# Mutating a minibinder against a hemerythrin HHE cation-binding protein

The target is a hemerythrin HHE cation-binding protein from Cyanobacteriota, or possibly one domain of it.

Target sequence: MTDTTNIATKLADLQLFQNVLIESEQTLIKETSDDTIRERLEKILNQDRENLSDIQKAVAKLGTNADARSVSQAHAEKVKEMMSGSELTLFDKFFEFELLKHQQTMSGLVLHKAAQSLDDDLQDAMEPLNKVNFENRAHQEILKGVLYFAGTRELAGVEPDMGLWASVEQGIAALKGAVGSATSSS

Starting binder sequence: DDEEKRRRVLRIFNKLLRAAIAIISNLLEKIEERKDDDGDDPDASFALSALVSFAVHFLTDFLIQYLPR

Co-folded model of the target and the binder:
Amino acid sequence: MTDTTNIATKLADLQLFQNVLIESEQTLIKETSDDTIRERLEKILNQDRENLSDIQKAVAKLGTNADARSVSQAHAEKVKEMMSGSELTLFDKFFEFELLKHQQTMSGLVLHKAAQSLDDDLQDAMEPLNKVNFENRAHQEILKGVLYFAGTRELAGVEPDMGLWASVEQGIAALKGAVGSATSSS
Amino acid sequence: DDEEKRRRVLRIFNKLLRAAIAIISNLLEKIEERKDDDGDDPDASFALSALVSFAVHFLTDFLIQYLPR
């Protein structure tokens, strides 16, 4: 019988940081004055609420209850303080948010692979994370565009031409659609 | 059965790879349409690099999640 405590704890960490992502997105949406950036963050927020639901589905499937680790709780509080405070510029907050999104993407992939390596029941319980992990990867690319735009303004005082970025985002959506269609038995 | 699952996953991967190539090709066509013959366009270079990087990571994520041992 496989020890599920480590998987349950990591899943609790993932859920903790998913809530931090959602809270951070709400803060960033309120603080940004750029309508284009706000629209992207609002879409990410809606998708992250769905991702929270998918993570909760995995928690329910696993059946073992666990608390997030104390180190993860401390990290979450630090991120909340950085986002709610006035010490970081808006660009710095976008940068920290992308770092947290990257952590979430990697944590979700590692958790999924670890469960798959242990047994089929754990793999089945973590199946809802498949969509979450693809969404987080897509969010990272959208945020890469936000950082390029905001960073070029902040560091160089220049407005980059974002005309091609719509095509990048269309490509992201198309690949997400292709994987969804190809794995449609989900 | 694992062999059959692996073959199915690799067939899906091939479809995703073809989709990624088509998406990148479309961006390249849009870059050509905008072309100034003064050399590099840093915004176009960033956009292309970002899309290629995304495609590689996304395809790798698919293999990580679906390809069994």

Every structure and every effect on binding described here comes from computation rather than experiment.

## Round 1: Ala47→Asn

The starting design is the first template, the best design so far against which a mutation is judged. Its Ala47, in helix 2, only grazes target Leu164, Trp165 and Val168. Ala47→Asn is predicted to destabilize the complex and is dropped.

The asparagine rests against target Val168, while binder Ile64 loses a backbone hydrogen bond to target Lys113. A polar amide probably gives up water in this hydrophobic spot without finding a partner in return.

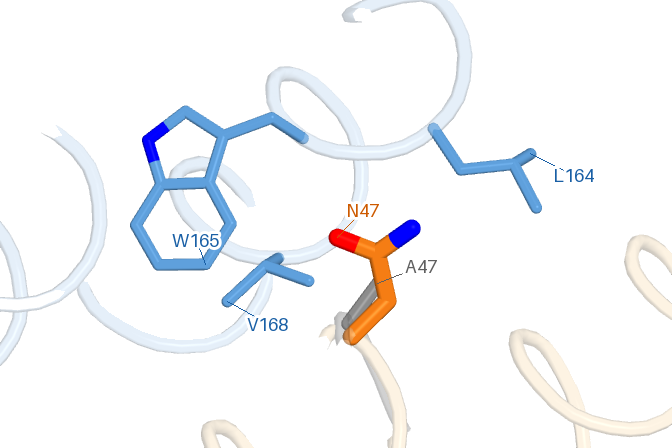
Ala47→Asn, with the old side chain in gray, the new one in orange, and target Leu164, Trp165 and Val168 in blue. These views use one predicted model apiece and draw its polar contacts as dashes; the description keeps to bonds found in a majority of the models.

## Round 2: Tyr66→Met

Binder Tyr66, late in helix 2, hydrogen-bonds to target Asn130 and lies against Phe134 and Thr183. Methionine leaves the prediction essentially unchanged, so the template keeps tyrosine.

Met66 lacks the hydrogen bond and merely brushes target Asn130 and Thr183, which suggests that the tyrosine's contacts contribute little overall.

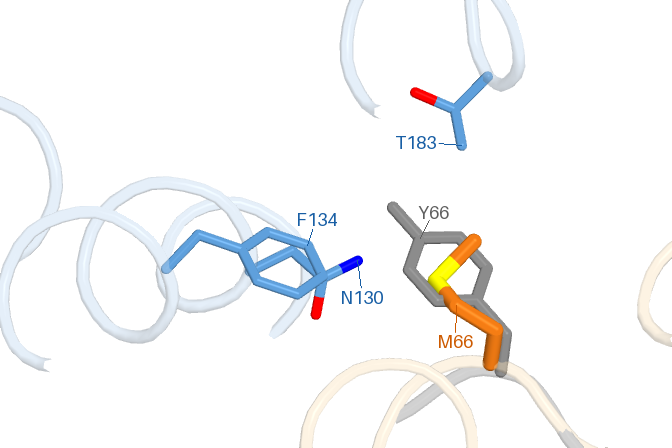
Tyr66→Met beside target Asn130, Phe134 and Thr183.

## Round 3: Arg34→Ser and Ala50→Val

Binder Arg34, in helix 1, forms a salt bridge with target Asp161 and touches Leu164. Binder Ala50, in helix 2, sits against target Trp165. The double mutant comes out behind in the prediction and is set aside.

Ser34 has no lasting contact with the target, while Val50 keeps Trp165 and adds Glu141. The cost may come from shortening residue 34, from placing a branched, nonpolar group beside a carboxylate, or from both.

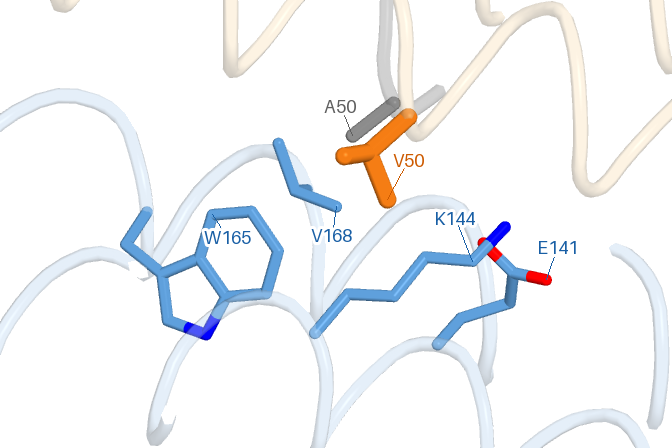
Ala50→Val with target Glu141, Lys144, Trp165 and Val168.

## Round 4: Phe46→Leu and Phe54→Leu

Both rings belong to binder helix 2. Phe46 meets target Lys144, Gly145, Tyr148 and Trp165, and Phe54 nestles among target Arg137, Ala138, Glu141, Ile172 and Leu175. Replacing both with leucine brings a predicted loss, and the template stands.

Leu54 retains the same neighbors, but Leu46 reaches only target Tyr148. That points toward poorer filling at position 46, although the paired mutations cannot establish which is responsible.

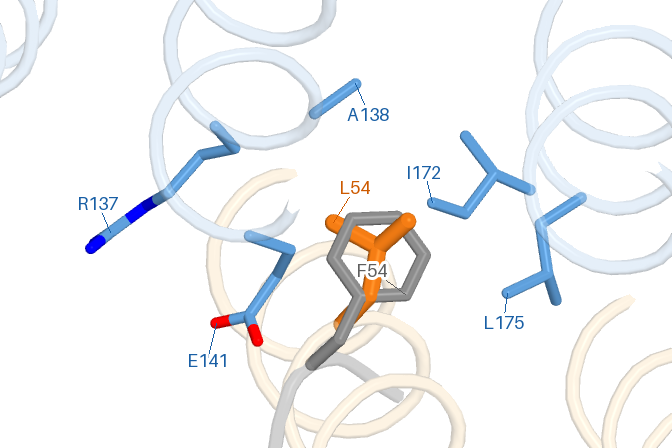
Phe54→Leu among target Arg137, Ala138, Glu141, Ile172 and Leu175.

## Round 5: Ala50→Ser

Binder Ala50, resting on target Trp165, now changes alone. Serine is predicted to stabilize the complex, and this design becomes the template.

Ser50 preserves the tryptophan contact and adds a hydrogen bond to target Glu141. Its hydroxyl likely suits the site by offering the carboxylate a partner with little added bulk, something valine cannot do.

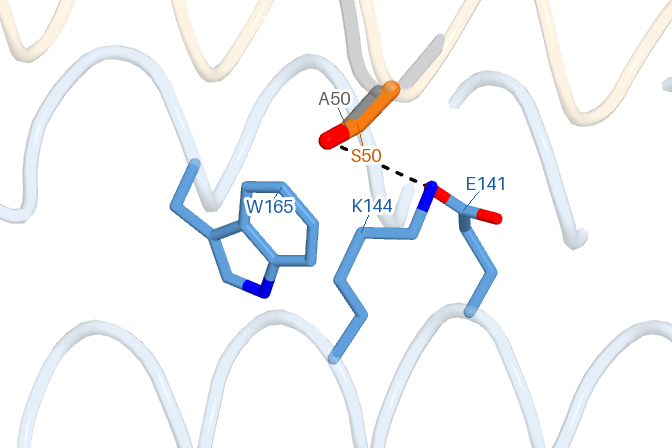
Ala50→Ser with target Glu141, Lys144 and Trp165.

## Round 6: Leu16→Phe

In binder helix 1, Leu16 lies against target Ala178 and Val179. The phenylalanine variant is predicted to bind worse and is not kept.

Phe16 touches the same residues, but binder Phe62 loses its contact with target Val179. The larger ring may crowd a patch that the binder's helices share.

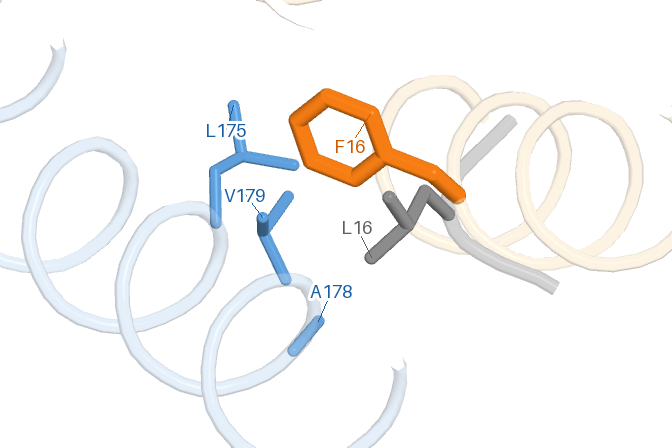
Leu16→Phe near target Leu175, Ala178 and Val179.

## Round 7: Phe58→Trp

Binder Phe58, in helix 2, is surrounded by target Phe134, Leu175, Lys176 and Val179. Tryptophan produces a large predicted loss, so phenylalanine stays.

Trp58 keeps those neighbors and also reaches target Arg137. Elsewhere, however, binder Phe62 parts from target Val179, and binder Gln65 and Leu67 lose hydrogen bonds to target Asn130 and Gln116, respectively. The indole is plausibly too bulky, unseating the end of the helix even as it adds local contact.

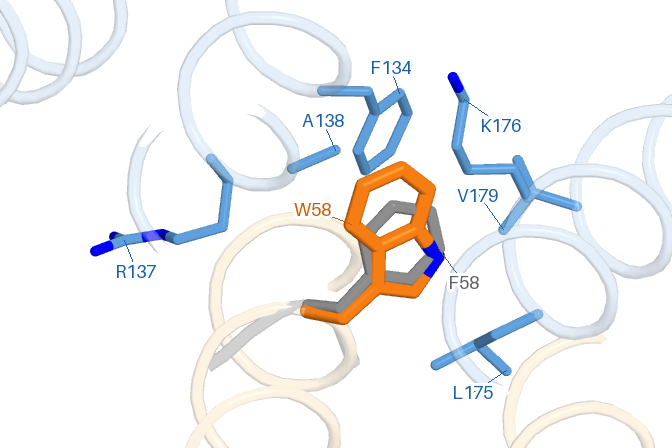
Phe58→Trp among target Phe134, Arg137, Ala138, Leu175, Lys176 and Val179.

## Round 8: Ala20→Tyr and Arg69→Gln

Binder Ala20, in helix 1, just skims target Leu175. Arg69, on the binder's tail, leans on target Gln116, hydrogen-bonds to its backbone and forms a salt bridge with Asp120. Together the mutations are predicted to destabilize the complex, and neither is retained.

Tyr20 still only skims Leu175, while Gln69 makes faint contact with target Lys113 and Gln116. Losing the arginine's polar interactions is a likely cause, though a cost from the bulky tyrosine cannot be excluded.

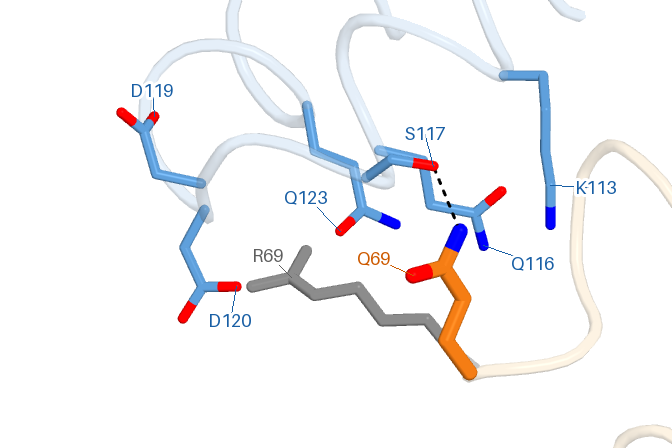
Arg69→Gln near target Lys113, Gln116, Asp120 and Gln123.

## Round 9: Ile23→Leu

Binder Ile23, in helix 1, covers target Gly171, Ala174 and Leu175. Leucine comes out ahead in the prediction and joins Ser50 in the template.

Leu23 has the same partners, and binder Ile31 loses touch with target Leu164, so the contacts do not explain the gain. Leucine's stronger preference for helices, or a better fit of its differently branched side chain, may contribute.

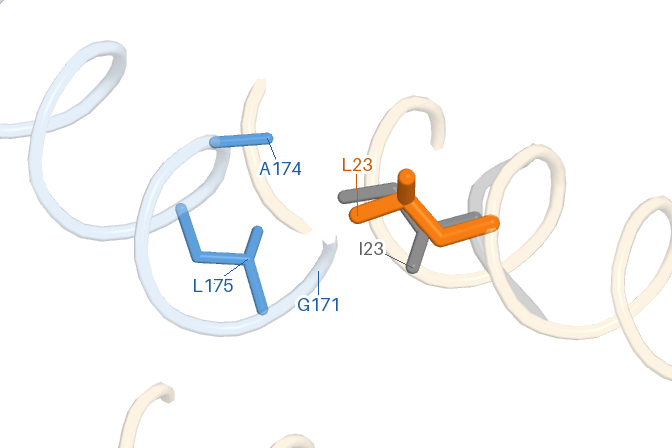
Ile23→Leu against target Gly171, Ala174 and Leu175.

## Round 10: Leu51→Phe

Binder Leu51, in helix 2, contacts target Val168. With phenylalanine, predicted binding is about the same, and the template is unchanged.

Phe51 reaches target Gly171 as well as Val168, and its backbone hydrogen-bonds to Glu141. Meanwhile binder Ser50 loses its own bond to that glutamate, and binder Phe46 and Ala47 give up some packing. The gains and losses may simply cancel.

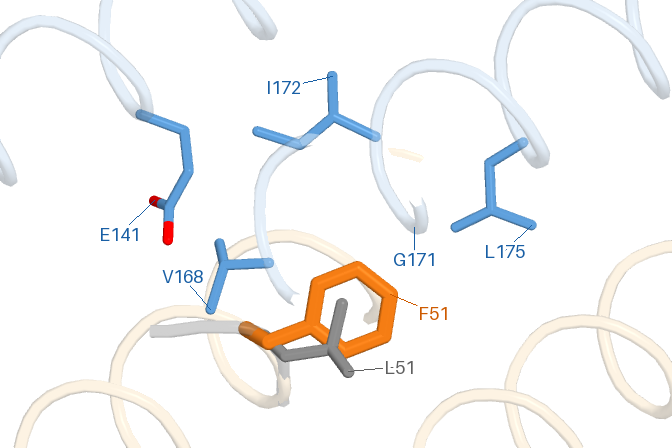
Leu51→Phe with target Glu141, Val168, Gly171, Ile172 and Leu175.

## Round 11: Glu29→Lys

Binder Glu29, in helix 1, makes no persistent contact with the target. Reversing its charge is predicted to be neutral, so glutamate remains.

Lys29 is likewise unengaged, and the position is probably too far from the target for its charge to matter much.

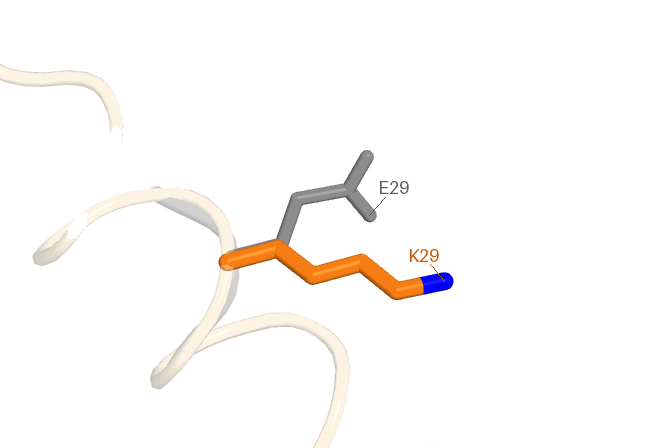
Glu29→Lys, with no target residue close enough to be drawn.

## Round 12: Ala19→Leu and Ile64→Asp

Binder Ala19, in helix 1, lightly touches target Leu175. Binder Ile64, in helix 2, has only glancing contact with target Leu109, His112, Lys113 and Gln116. The pair yields a predicted gain, and both mutations enter the template.

Leu19 settles onto target Ala174 and Leu175, whereas Asp64 stays loosely associated with His112, Lys113 and Gln116. Fuller hydrophobic coverage is a plausible explanation. An acid near target Lys113 might also help, although no salt bridge appears. Neither mutation is tested alone, so the credit cannot be assigned.

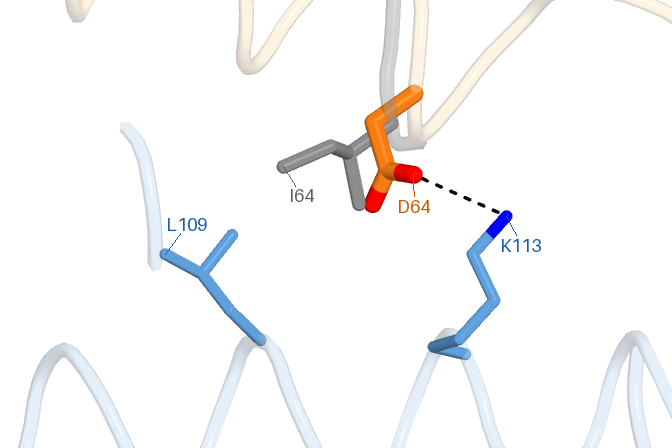
Ile64→Asp near target Leu109 and Lys113.

## Round 13: Phe46→Tyr

This mutation adds a hydroxyl to binder Phe46, which adjoins target Lys144, Gly145, Tyr148 and Trp165. The variant is predicted to bind worse and is discarded.

Like leucine before it, Tyr46 retains only target Tyr148. Binder Leu19, Leu27 and Asp43 also lose contacts. The site seems matched to phenylalanine's shape, and the hydroxyl may force the ring out of position.

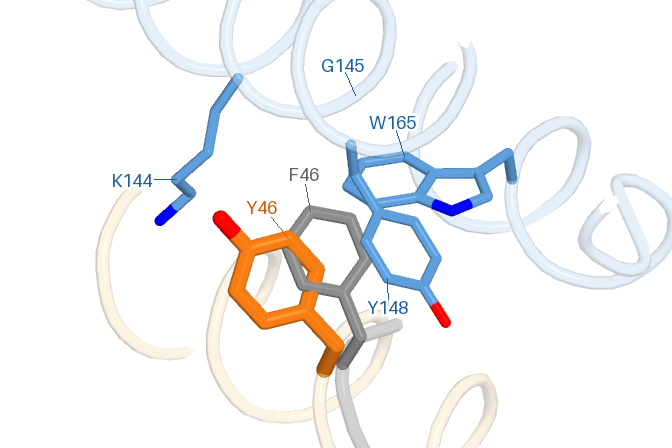
Phe46→Tyr beside target Lys144, Gly145, Tyr148 and Trp165.

## Round 14: Phe58→Val

Here a smaller residue replaces binder Phe58 amid target Phe134, Leu175, Lys176 and Val179. Valine comes out behind in the prediction, and the template keeps its ring.

Val58 scarcely reaches target Phe134 and Val179, and binder Ser50 loses its hydrogen bond to target Glu141. Valine probably underfills the space that tryptophan overfills.

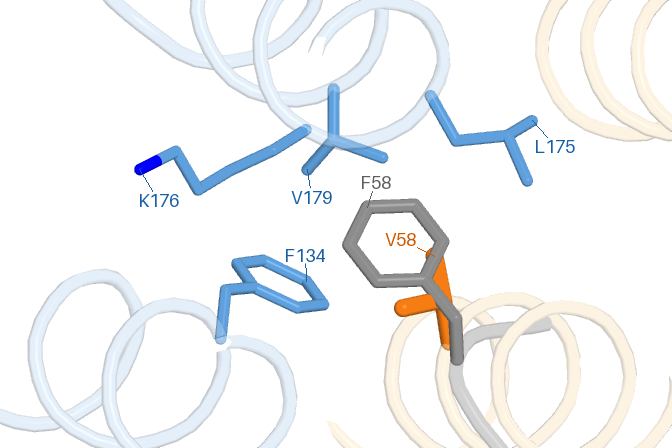
Phe58→Val among target Phe134, Leu175, Lys176 and Val179.

## Round 15: Arg34→Gln

Binder Arg34 still pairs with target Asp161 and lies along Leu164. Glutamine makes no appreciable difference to predicted binding, so arginine stays.

Gln34 gives up the salt bridge but preserves the Leu164 contact, suggesting that the charge pair is dispensable. The predicted loss in round 3 therefore more likely reflects lost packing at position 34, the valine at 50, or both.

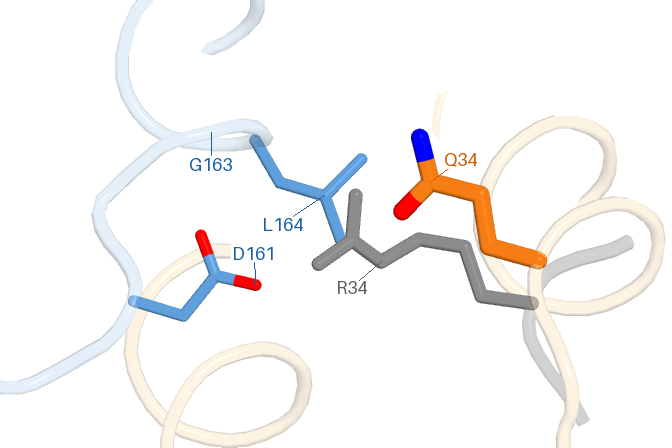
Arg34→Gln with target Asp161, Gly163 and Leu164.

## What the target wants from a binder

The best design is the template from round 12, carrying Ala19→Leu, Ile23→Leu, Ala50→Ser and Ile64→Asp. It is predicted to bind far better than the starting design, and its interface is modelled with confidence.

Final binder sequence: DDEEKRRRVLRIFNKLLRLAIALISNLLEKIEERKDDDGDDPDASFALSSLVSFAVHFLTDFLDQYLPR

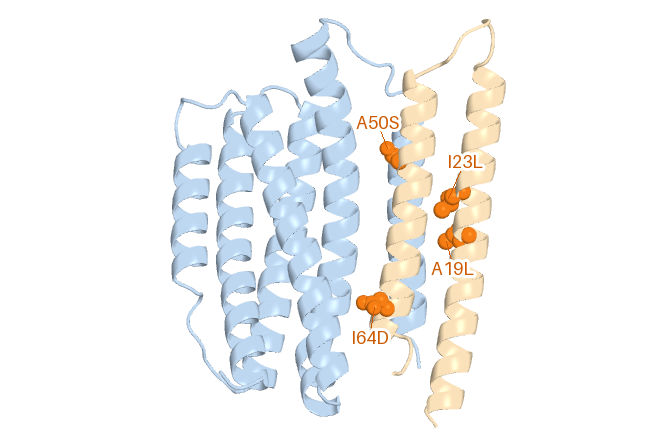
The final complex, with the target in pale blue, the binder in pale orange, and side chains that differ from the start as orange spheres.

The predictions favor a closely fitted hydrophobic face. On binder helix 2, that means phenylalanine at 46, against target Tyr148 and Trp165, and at 58, between target Phe134 and Leu175. Binder Phe54 is also central, though never tested alone. On helix 1, they favor leucines at 16 and 23, and possibly 19, covering the target surface from Gly171 to Val179.

Among polar residues, they favor a small hydrogen-bond donor at binder position 50, facing target Glu141. Binder Arg69, opposite target Asp120, looks worth keeping and Asp64 looks acceptable, but the evidence for each comes from paired mutations. Binder positions 29, 34, 51 and 66 each tolerate the single substitution tried.

The predictions argue against extra bulk at binder position 16, asparagine at 47, tyrosine at 46, and valine or especially tryptophan at 58. In these models, a side chain that reaches more of the target can still be a poor trade if its neighbors lose their hold.